# Designing a minibinder for a Rhizobium DUF1833 protein

The target is a DUF1833 domain-containing protein from Rhizobium, possibly just one domain of it.

Target sequence: MDIKVEPFKPHGFTIFCEDLREEKTGQTTYVGVYGDAMYTDIPLPISLSQLSMAIHLFDEPRDVPTTITIKIAQPGEDFETAWSFDTEVDLSLLKLPDIGDLPARPRAHVVLKVGGGTPPPITQYGRIRVAAIWDGKFVPLGSLAIAPLSKLPEPGSK

Starting binder sequence: LIIKNRQKEPIKVEVKTPDGNIKTYILKPDETLPVDLKEKDGVATAFIKISGPNMWDSWLYIEISV

Modelled complex:
Amino acid sequence: MDIKVEPFKPHGFTIFCEDLREEKTGQTTYVGVYGDAMYTDIPLPISLSQLSMAIHLFDEPRDVPTTITIKIAQPGEDFETAWSFDTEVDLSLLKLPDIGDLPARPRAHVVLKVGGGTPPPITQYGRIRVAAIWDGKFVPLGSLAIAPLSKLPEPGSK
Amino acid sequence: LIIKNRQKEPIKVEVKTPDGNIKTYILKPDETLPVDLKEKDGVATAFIKISGPNMWDSWLYIEISV
């Protein structure tokens, strides 16, 4: 039975946490990683300067420059008006290691780490949504709900 | 690598050169900045800090691997 390799599609994920630490060895330590939600007793408006994000995007390298836009929408925000990191990179110019006869597929990996600064506070509960536009293709990258503590499931109900 | 300011306000872009120095640029809305990628052992990288009013600070890392 022959195994057919499907086309590589752009994909990714976001790790939402309280802090990102860069280790001397090059690894990143994530402190206070959130699951699906941040529950808070802080009244609106809420500052998000203590929220960090590690945004990971993967695709195969291309022969031509690749446009990559990363959007972070606060609760209630439309992606059109959301914060936008826009870049163009020619990944085909990078020298790849010769791996001989191993069945391998080159992979582009983009990481955008976000935290600190002076983001506008959120004024409503809802989801922070992260996505990329990679050469015009919409790639959802995850979300984090911001919710009042009164909506936290009761202990033992989970 | 080309960075474009998509904000309606100027942004500050700090690029770390291979010698460890920081070069700072101010990009007006829609202005672009070419940044050279550092390549080593099949991995190309850039270390870029972006900041401005009403936004998070951010850092970009790009890697190619097999």

All structures and binding effects here are model predictions, so experiments might show something different.

## The binder's loops

Is predicted binding preserved, improved or reduced by Leu37Glu? It is preserved. The binder's Leu37 only grazes the target's Val89, and glutamate makes no lasting contact, so there seems little to lose here. The template, meaning the best design so far, remains the starting sequence.

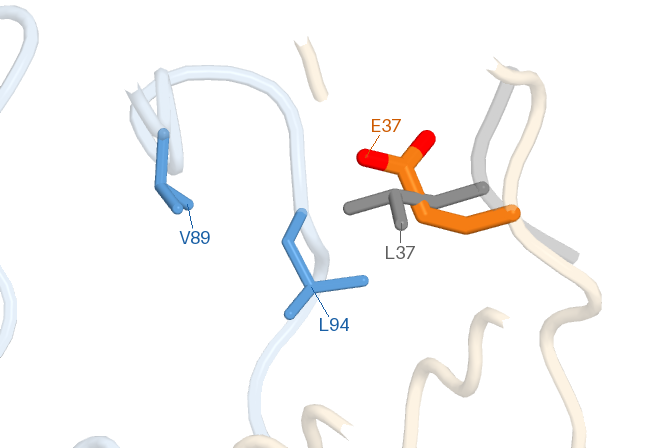
Leu37Glu near the target's Val89 and Leu94, with the old side chain gray, the new one orange and target residues blue. Only one of the repeated predictions is pictured each time, with dashes for its possible hydrogen bonds; the text counts only contacts that most of the models share.

How does the design with Arg6Tyr and Gly42Ala stack up against the template? It is predicted to fall behind. Arg6 lies against the target's Ser84 and forms a salt bridge with its Asp86, while tyrosine merely rests on Asp86. A backbone hydrogen bond from the binder's Lys4 to Asp86 also goes. Position 42 hardly reaches the target either way. Neither mutation can be blamed alone, and neither is kept.

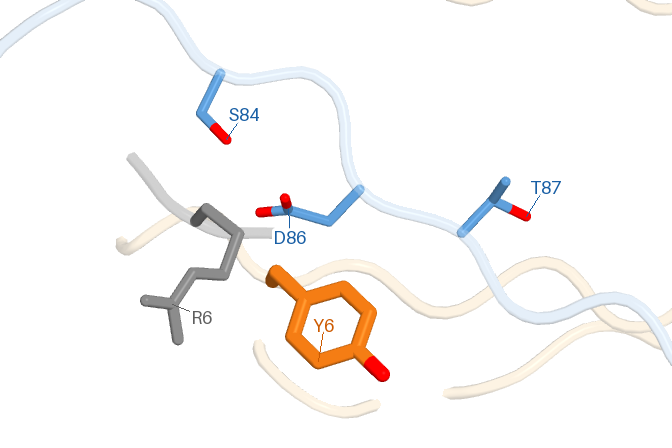
Arg6Tyr beside the target's Ser84, Asp86 and Thr87.

Do Asn54Glu and Trp56Ile together improve on the template? No, predicted binding declines, and the variant cannot be placed reliably on the target. In the template, Asn54 hydrogen-bonds to the target's Thr118, and Trp56 nestles among the target's Leu48, Met53, Ile72, Val114, Gly115 and Pro119. Isoleucine probably cannot fill the space of that broad ring, though the new glutamate may also matter.

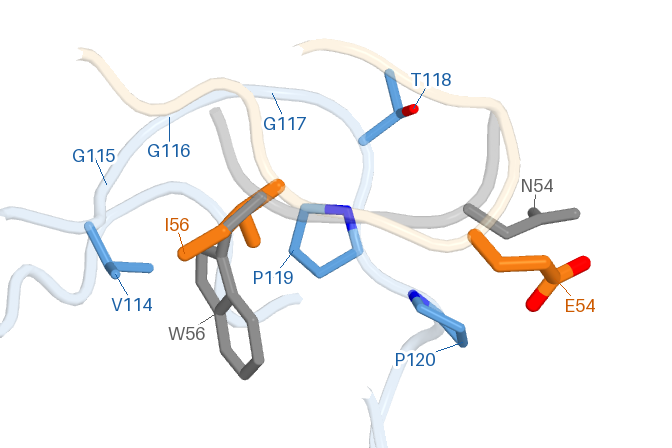
Trp56Ile and Asn54Glu, laid onto the earlier pose, by the target's Val114 through Pro120.

## The strand pairings and the tryptophan loop

Is binding expected to hold, rise or fall with Arg6Glu and Tyr61Phe? It holds about level, and the template stays. Glu6 puts a negative charge beside the target's Asp86, so the salt bridge appears dispensable. Phe61 keeps tyrosine's packing and backbone pairing with the target's Val111, suggesting that the hydroxyl adds little.

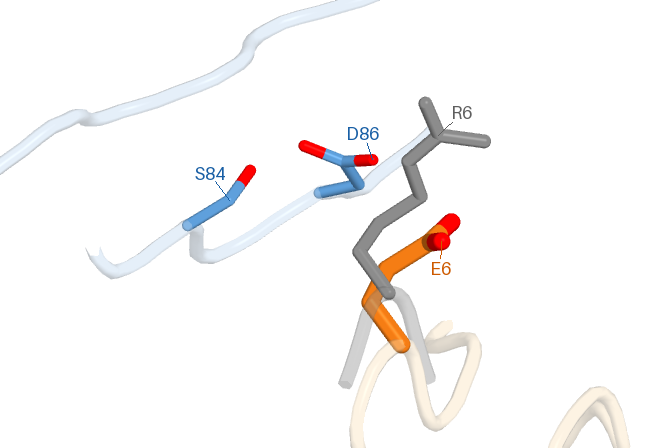
Arg6Glu next to the target's Ser84 and Asp86.

Where does the design with Ile48Leu and Ser58Pro stand against the template? It comes out ahead in the prediction and becomes the new template. The binder's Ile48 has no steady contact, but leucine reaches the target's Phe85. Ser58 only skims the surface, whereas proline sits against the target's Trp83, Val114 and Gly115.

The pose shifts too, and the binder's Trp56 gains hydrogen bonds with the target's Trp83 and Gly116. Added nonpolar packing and a stiffer backbone near the tryptophan could both help, but the credit belongs to the pair.

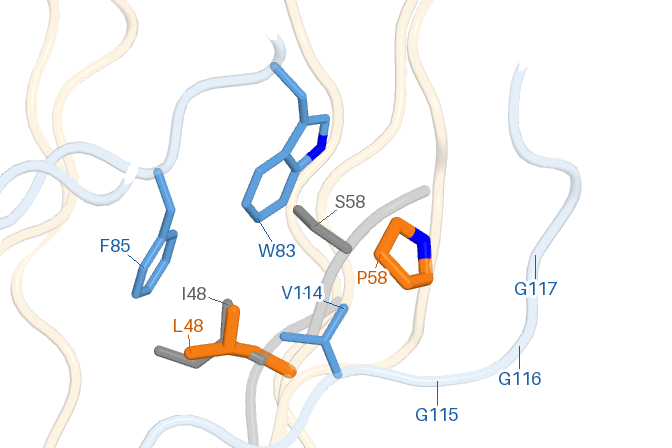
Ser58Pro and Ile48Leu, with the old binder laid onto the new pose, near the target's Trp83, Phe85 and Val114 through Gly117.

Does combining Pro58Lys with Ile64Leu give better binding? No, it is modelled as weaker, and both are dropped. Lys58 gains a hydrogen bond to the target's Gly116 but leaves its Trp83, while the binder's Trp56 loses its own bond to Gly116. Leu64 still touches the target's Leu94 and Val110 but misses Val89. Either loss of fit could be responsible.

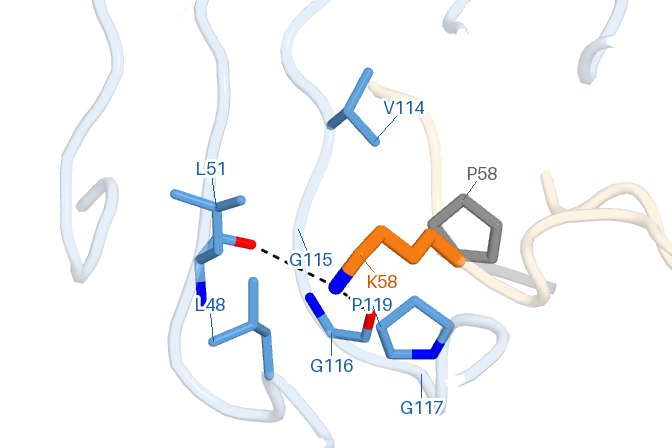
Pro58Lys near the target's Leu48, Leu51, Val114 through Gly117 and Pro119.

Does Leu1Met preserve, improve or reduce predicted binding? It improves it, and the mutation joins the template. Leucine touches only the target's Thr87, while methionine also reaches Val89. Its longer, flexible side chain plausibly covers more nonpolar surface along this target strand.

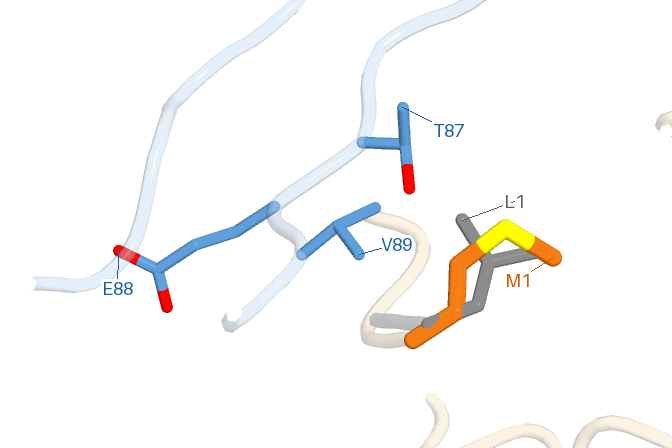
Leu1Met along the target's Thr87, Glu88 and Val89.

How does the design carrying Arg6Lys and Ser65Pro compare with the template? It is predicted to be far behind. Lysine keeps the salt bridge to the target's Asp86. Ser65, however, pairs backbone to backbone with the target's His109, and proline only leans on His109 and Val111. Proline has no amide hydrogen to donate and fits poorly within a strand, which makes it the likelier culprit.

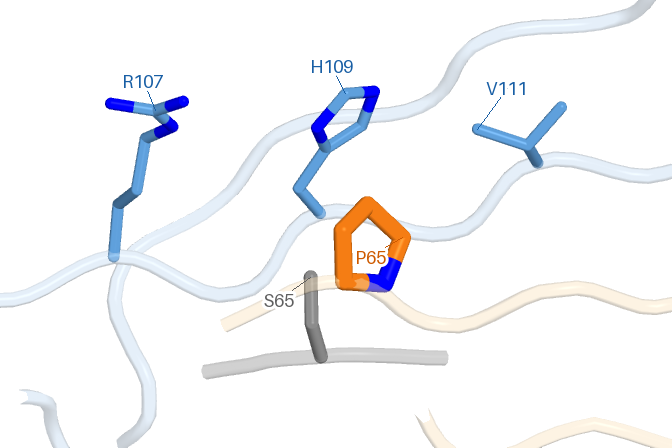
Ser65Pro facing the target's Arg107, His109 and Val111.

Is binding any better with Asp57Glu and Ser65Pro? No, the computed binding drops sharply. Asp57 hydrogen-bonds to the backbone of the target's Thr118, whereas glutamate just rests on Gly117. Pro65 again lacks the pairing with His109 and only brushes the target's Leu96 and Arg107. With two attachments lost, this design cannot separate their costs.

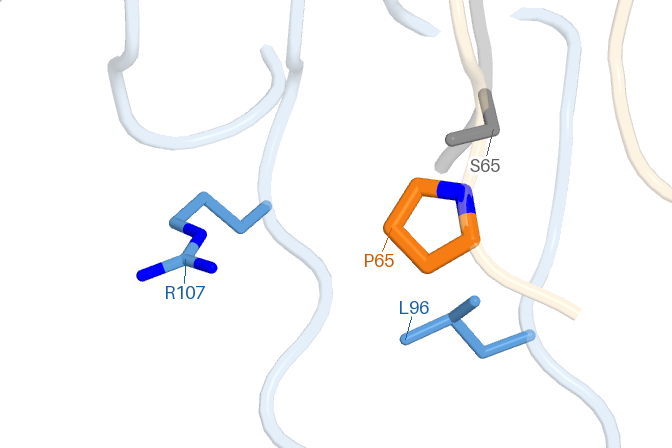
Ser65Pro, with the old binder laid onto the new pose, near the target's Leu96 and Arg107.

What does Asp57Glu alone do to predicted binding? It reduces it greatly. The charge is unchanged, but the hydrogen bond to the target's Thr118 disappears, and glutamate scarcely meets Gly117. One extra methylene probably carries the carboxylate past the spot where it can meet the target's backbone.

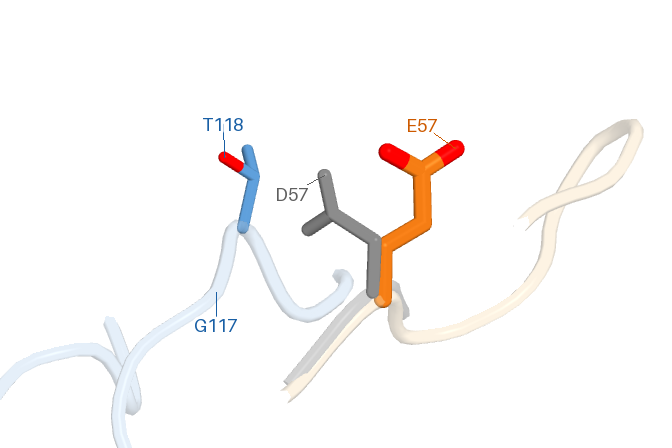
Asp57Glu beside the target's Gly117 and Thr118.

How does the pairing of Thr17Asp with Ser65Pro fare against the template? It trails by a wide margin in the model. The binder's position 17 has no steady target contact with either residue. Pro65 gives up the backbone pairing with the target's His109 and only grazes Arg107, so suspicion again falls on proline.

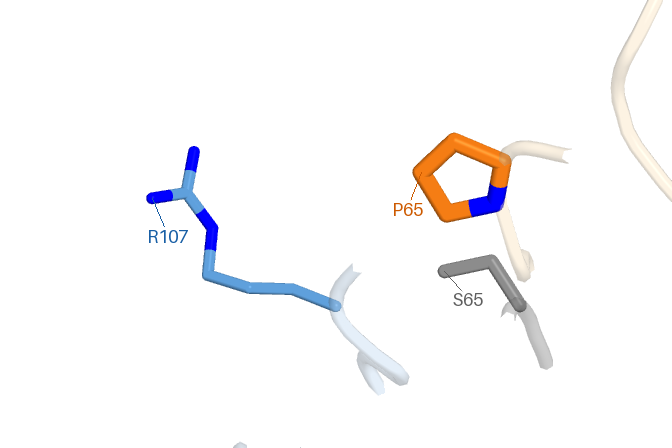
Ser65Pro, with the old binder laid onto the new pose, near the target's Arg107.

Do Ile50Met and Ser65Pro strengthen binding? No, it is expected to be much weaker. Met50 lies on the target's Phe85, as isoleucine does. Pro65 sits by the target's Pro106 and Arg107 instead of pairing with His109. The pose shifts, and the binder's Asp57 loses its bond to Thr118. Any effect of the methionine is obscured by these changes.

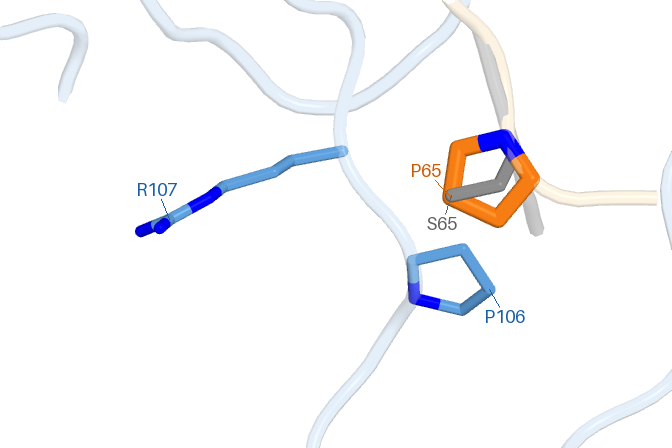
Ser65Pro, with the old binder laid onto the new pose, by the target's Pro106 and Arg107.

Is predicted binding preserved, improved or reduced by Arg6Lys alone? It is preserved, and the template keeps arginine. Both positively charged side chains rest on the target's Asp86 and form a salt bridge with it, so the swap changes little.

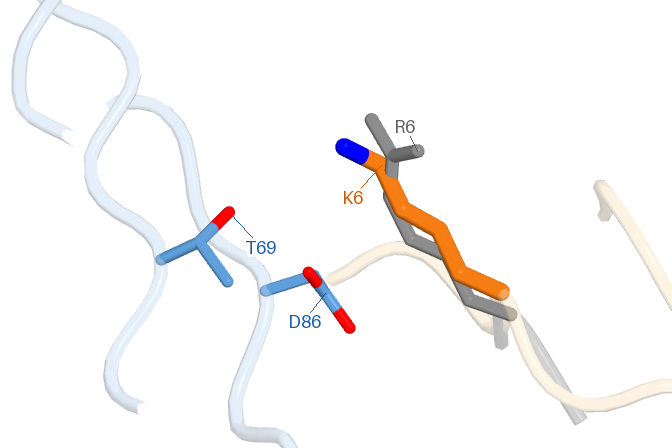
Arg6Lys near the target's Thr69 and Asp86.

How does Ser65Pro by itself measure up to the template? It is computed to lag far behind. Proline touches the target's Ala108 but loses the pairing with His109. Farther away, the binder's Trp56 loses its hydrogen bonds with the target's Trp83 and Gly116. This mutation is enough for a large loss, probably because it unfastens the end of the paired strand.

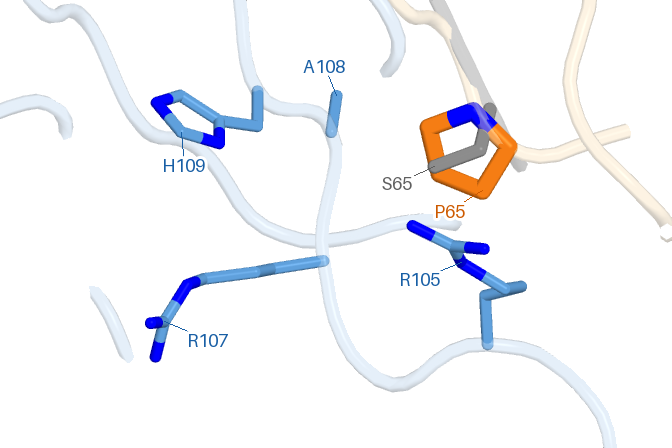
Ser65Pro, with the old binder laid onto the new pose, near the target's Arg105, Arg107, Ala108 and His109.

Does Pro58His improve on the template? No, predicted binding declines steeply. Histidine keeps contact with the target's Trp83 and Val114 and trades Gly115 for Phe85 and Leu112, but the binder's Trp56 loses its bonds with Trp83 and Gly116. Lysine here also came with the loss of the Gly116 bond. Proline's value may therefore lie in positioning the tryptophan as much as in its own packing.

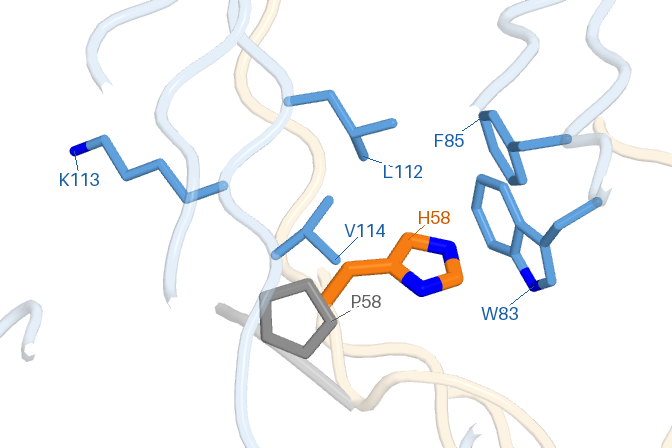
Pro58His, with the old binder laid onto the new pose, among the target's Trp83, Phe85, Leu112, Lys113 and Val114.

Is binding expected to hold, rise or fall with Arg6Lys and Asp57Phe? It falls. Lys6 still touches the target's Asp86, here without a salt bridge. Phe57 gives up the bond to the target's Thr118 and moves against Met53, Ile72, Val114 and Gly115, while the binder's Trp56 loses its Val114 contact and its bonds with Trp83 and Gly116. Since Arg6Lys alone is neutral, phenylalanine is the likely cause, perhaps by competing for the tryptophan's pocket.

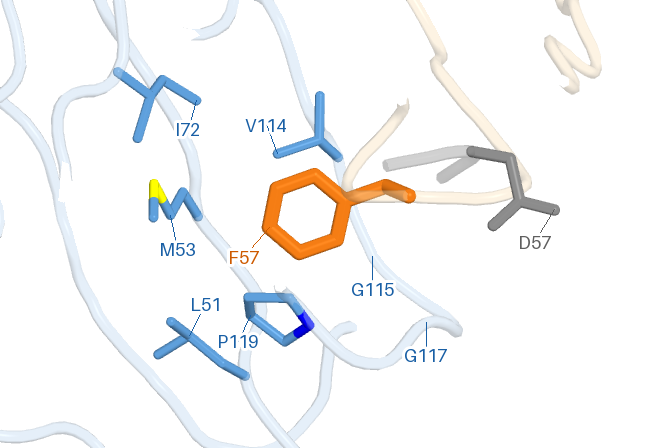
Asp57Phe among the target's Leu51, Met53, Ile72, Val114, Gly115, Gly117 and Pro119.

## The nonpolar face and its edges

Where do Ile3Phe and Ile62Gln leave the design relative to the template? They put it far behind in the prediction. Ile3 rests on the target's Phe85, but phenylalanine meets Thr87 instead. Gln62 still touches the target's Val110, now bringing a polar amide to a nonpolar surface. The pose shifts, and the binder's Trp56 loses its bonds with Trp83 and Gly116. Extra bulk, misplaced polarity or both may be at fault.

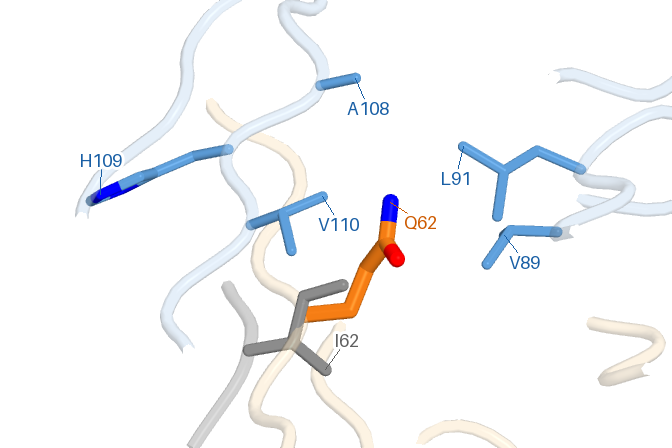
Ile62Gln, with the old binder laid onto the new pose, near the target's Val89, Leu91, Ala108, His109 and Val110.

Does the design with Arg6Lys and Phe47Gln bind better? No, it is predicted to be on a par, so the template is unchanged. Lys6 retains the salt bridge to the target's Asp86, and the binder's position 47 makes no lasting target contact before or after. A polar residue seems tolerable at this spot outside the interface.

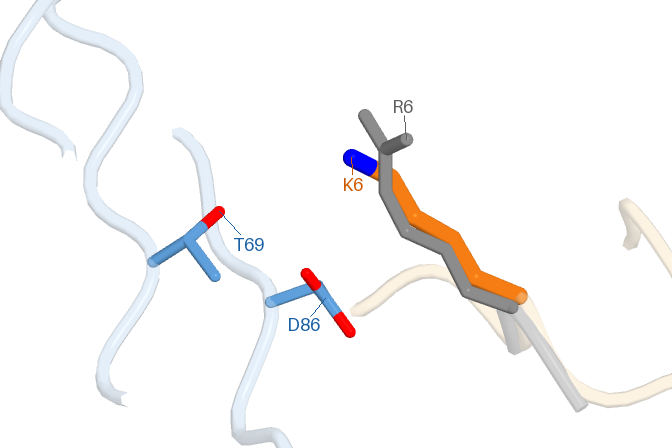
Arg6Lys beside the target's Asp86 and Thr69.

Is predicted binding preserved, improved or reduced by Ile50Met with Tyr61Met? It is improved, and both enter the template. Met50 stays on the target's Phe85. Met61 keeps tyrosine's packing and backbone pairing with the target's Lys113 and also reaches Glu22, while the binder's Ala44 regains contact with the target's Leu94. Flexible side chains may settle more closely here, though neither mutation is tested alone.

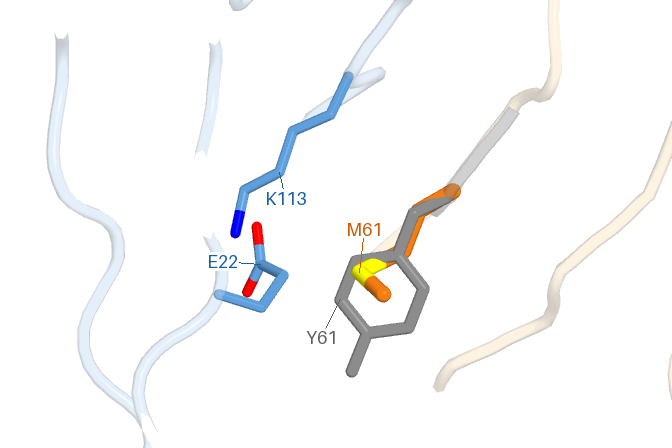
Tyr61Met by the target's Glu22 and Lys113.

## The whole interface

The best design carries Leu1Met, Ile48Leu, Ile50Met, Ser58Pro and Tyr61Met. It is predicted to bind far better than the starting design, with a confidently modelled interface.

Final binder sequence: MIIKNRQKEPIKVEVKTPDGNIKTYILKPDETLPVDLKEKDGVATAFLKMSGPNMWDPWLMIEISV

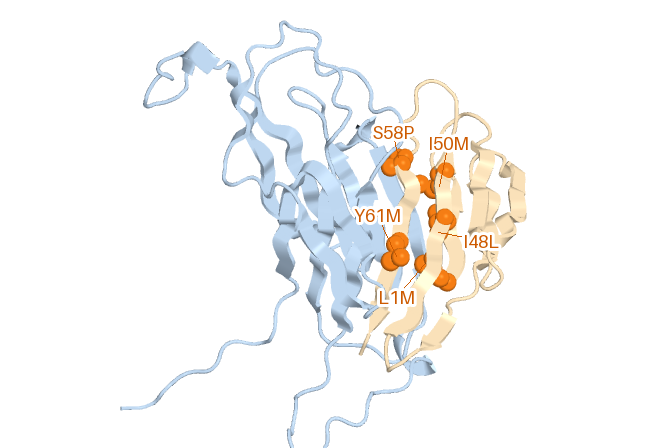
The final complex, with the target pale blue, the binder pale orange and side chains that differ from the start as orange spheres.

The predictions favor a binder that pairs with two target strands. Binder residues 2 and 4 make backbone bonds with the target's Glu88 and Asp86, and residues 59, 61, 63 and 65 with its Gly115, Lys113, Val111 and His109.

Nonpolar side chains suit the surface between these strands. The binder's Ile3, Leu48, Met50 and Leu60 gather around the target's Phe85, while its Ile62, Ile64 and Val66 cover the patch formed by Val89, Leu91, Leu94 and Val110. Flexible methionines are favored at binder position 1 and, as a pair, at 50 and 61.

The binder's loop does best in the models with a large aromatic Trp56 in the pocket by the target's Met53, Ile72 and Trp83, a short Asp57 bonded to the target's Thr118, and a rigid Pro58. Binder positions 6, 37 and 47 appear more forgiving. The predictions argue against proline at 65 and larger residues at 57 or 58. Less certainly, because these mutations come in pairs, they also discourage a smaller residue at 56, a bulkier one at 3 and a polar one at 62.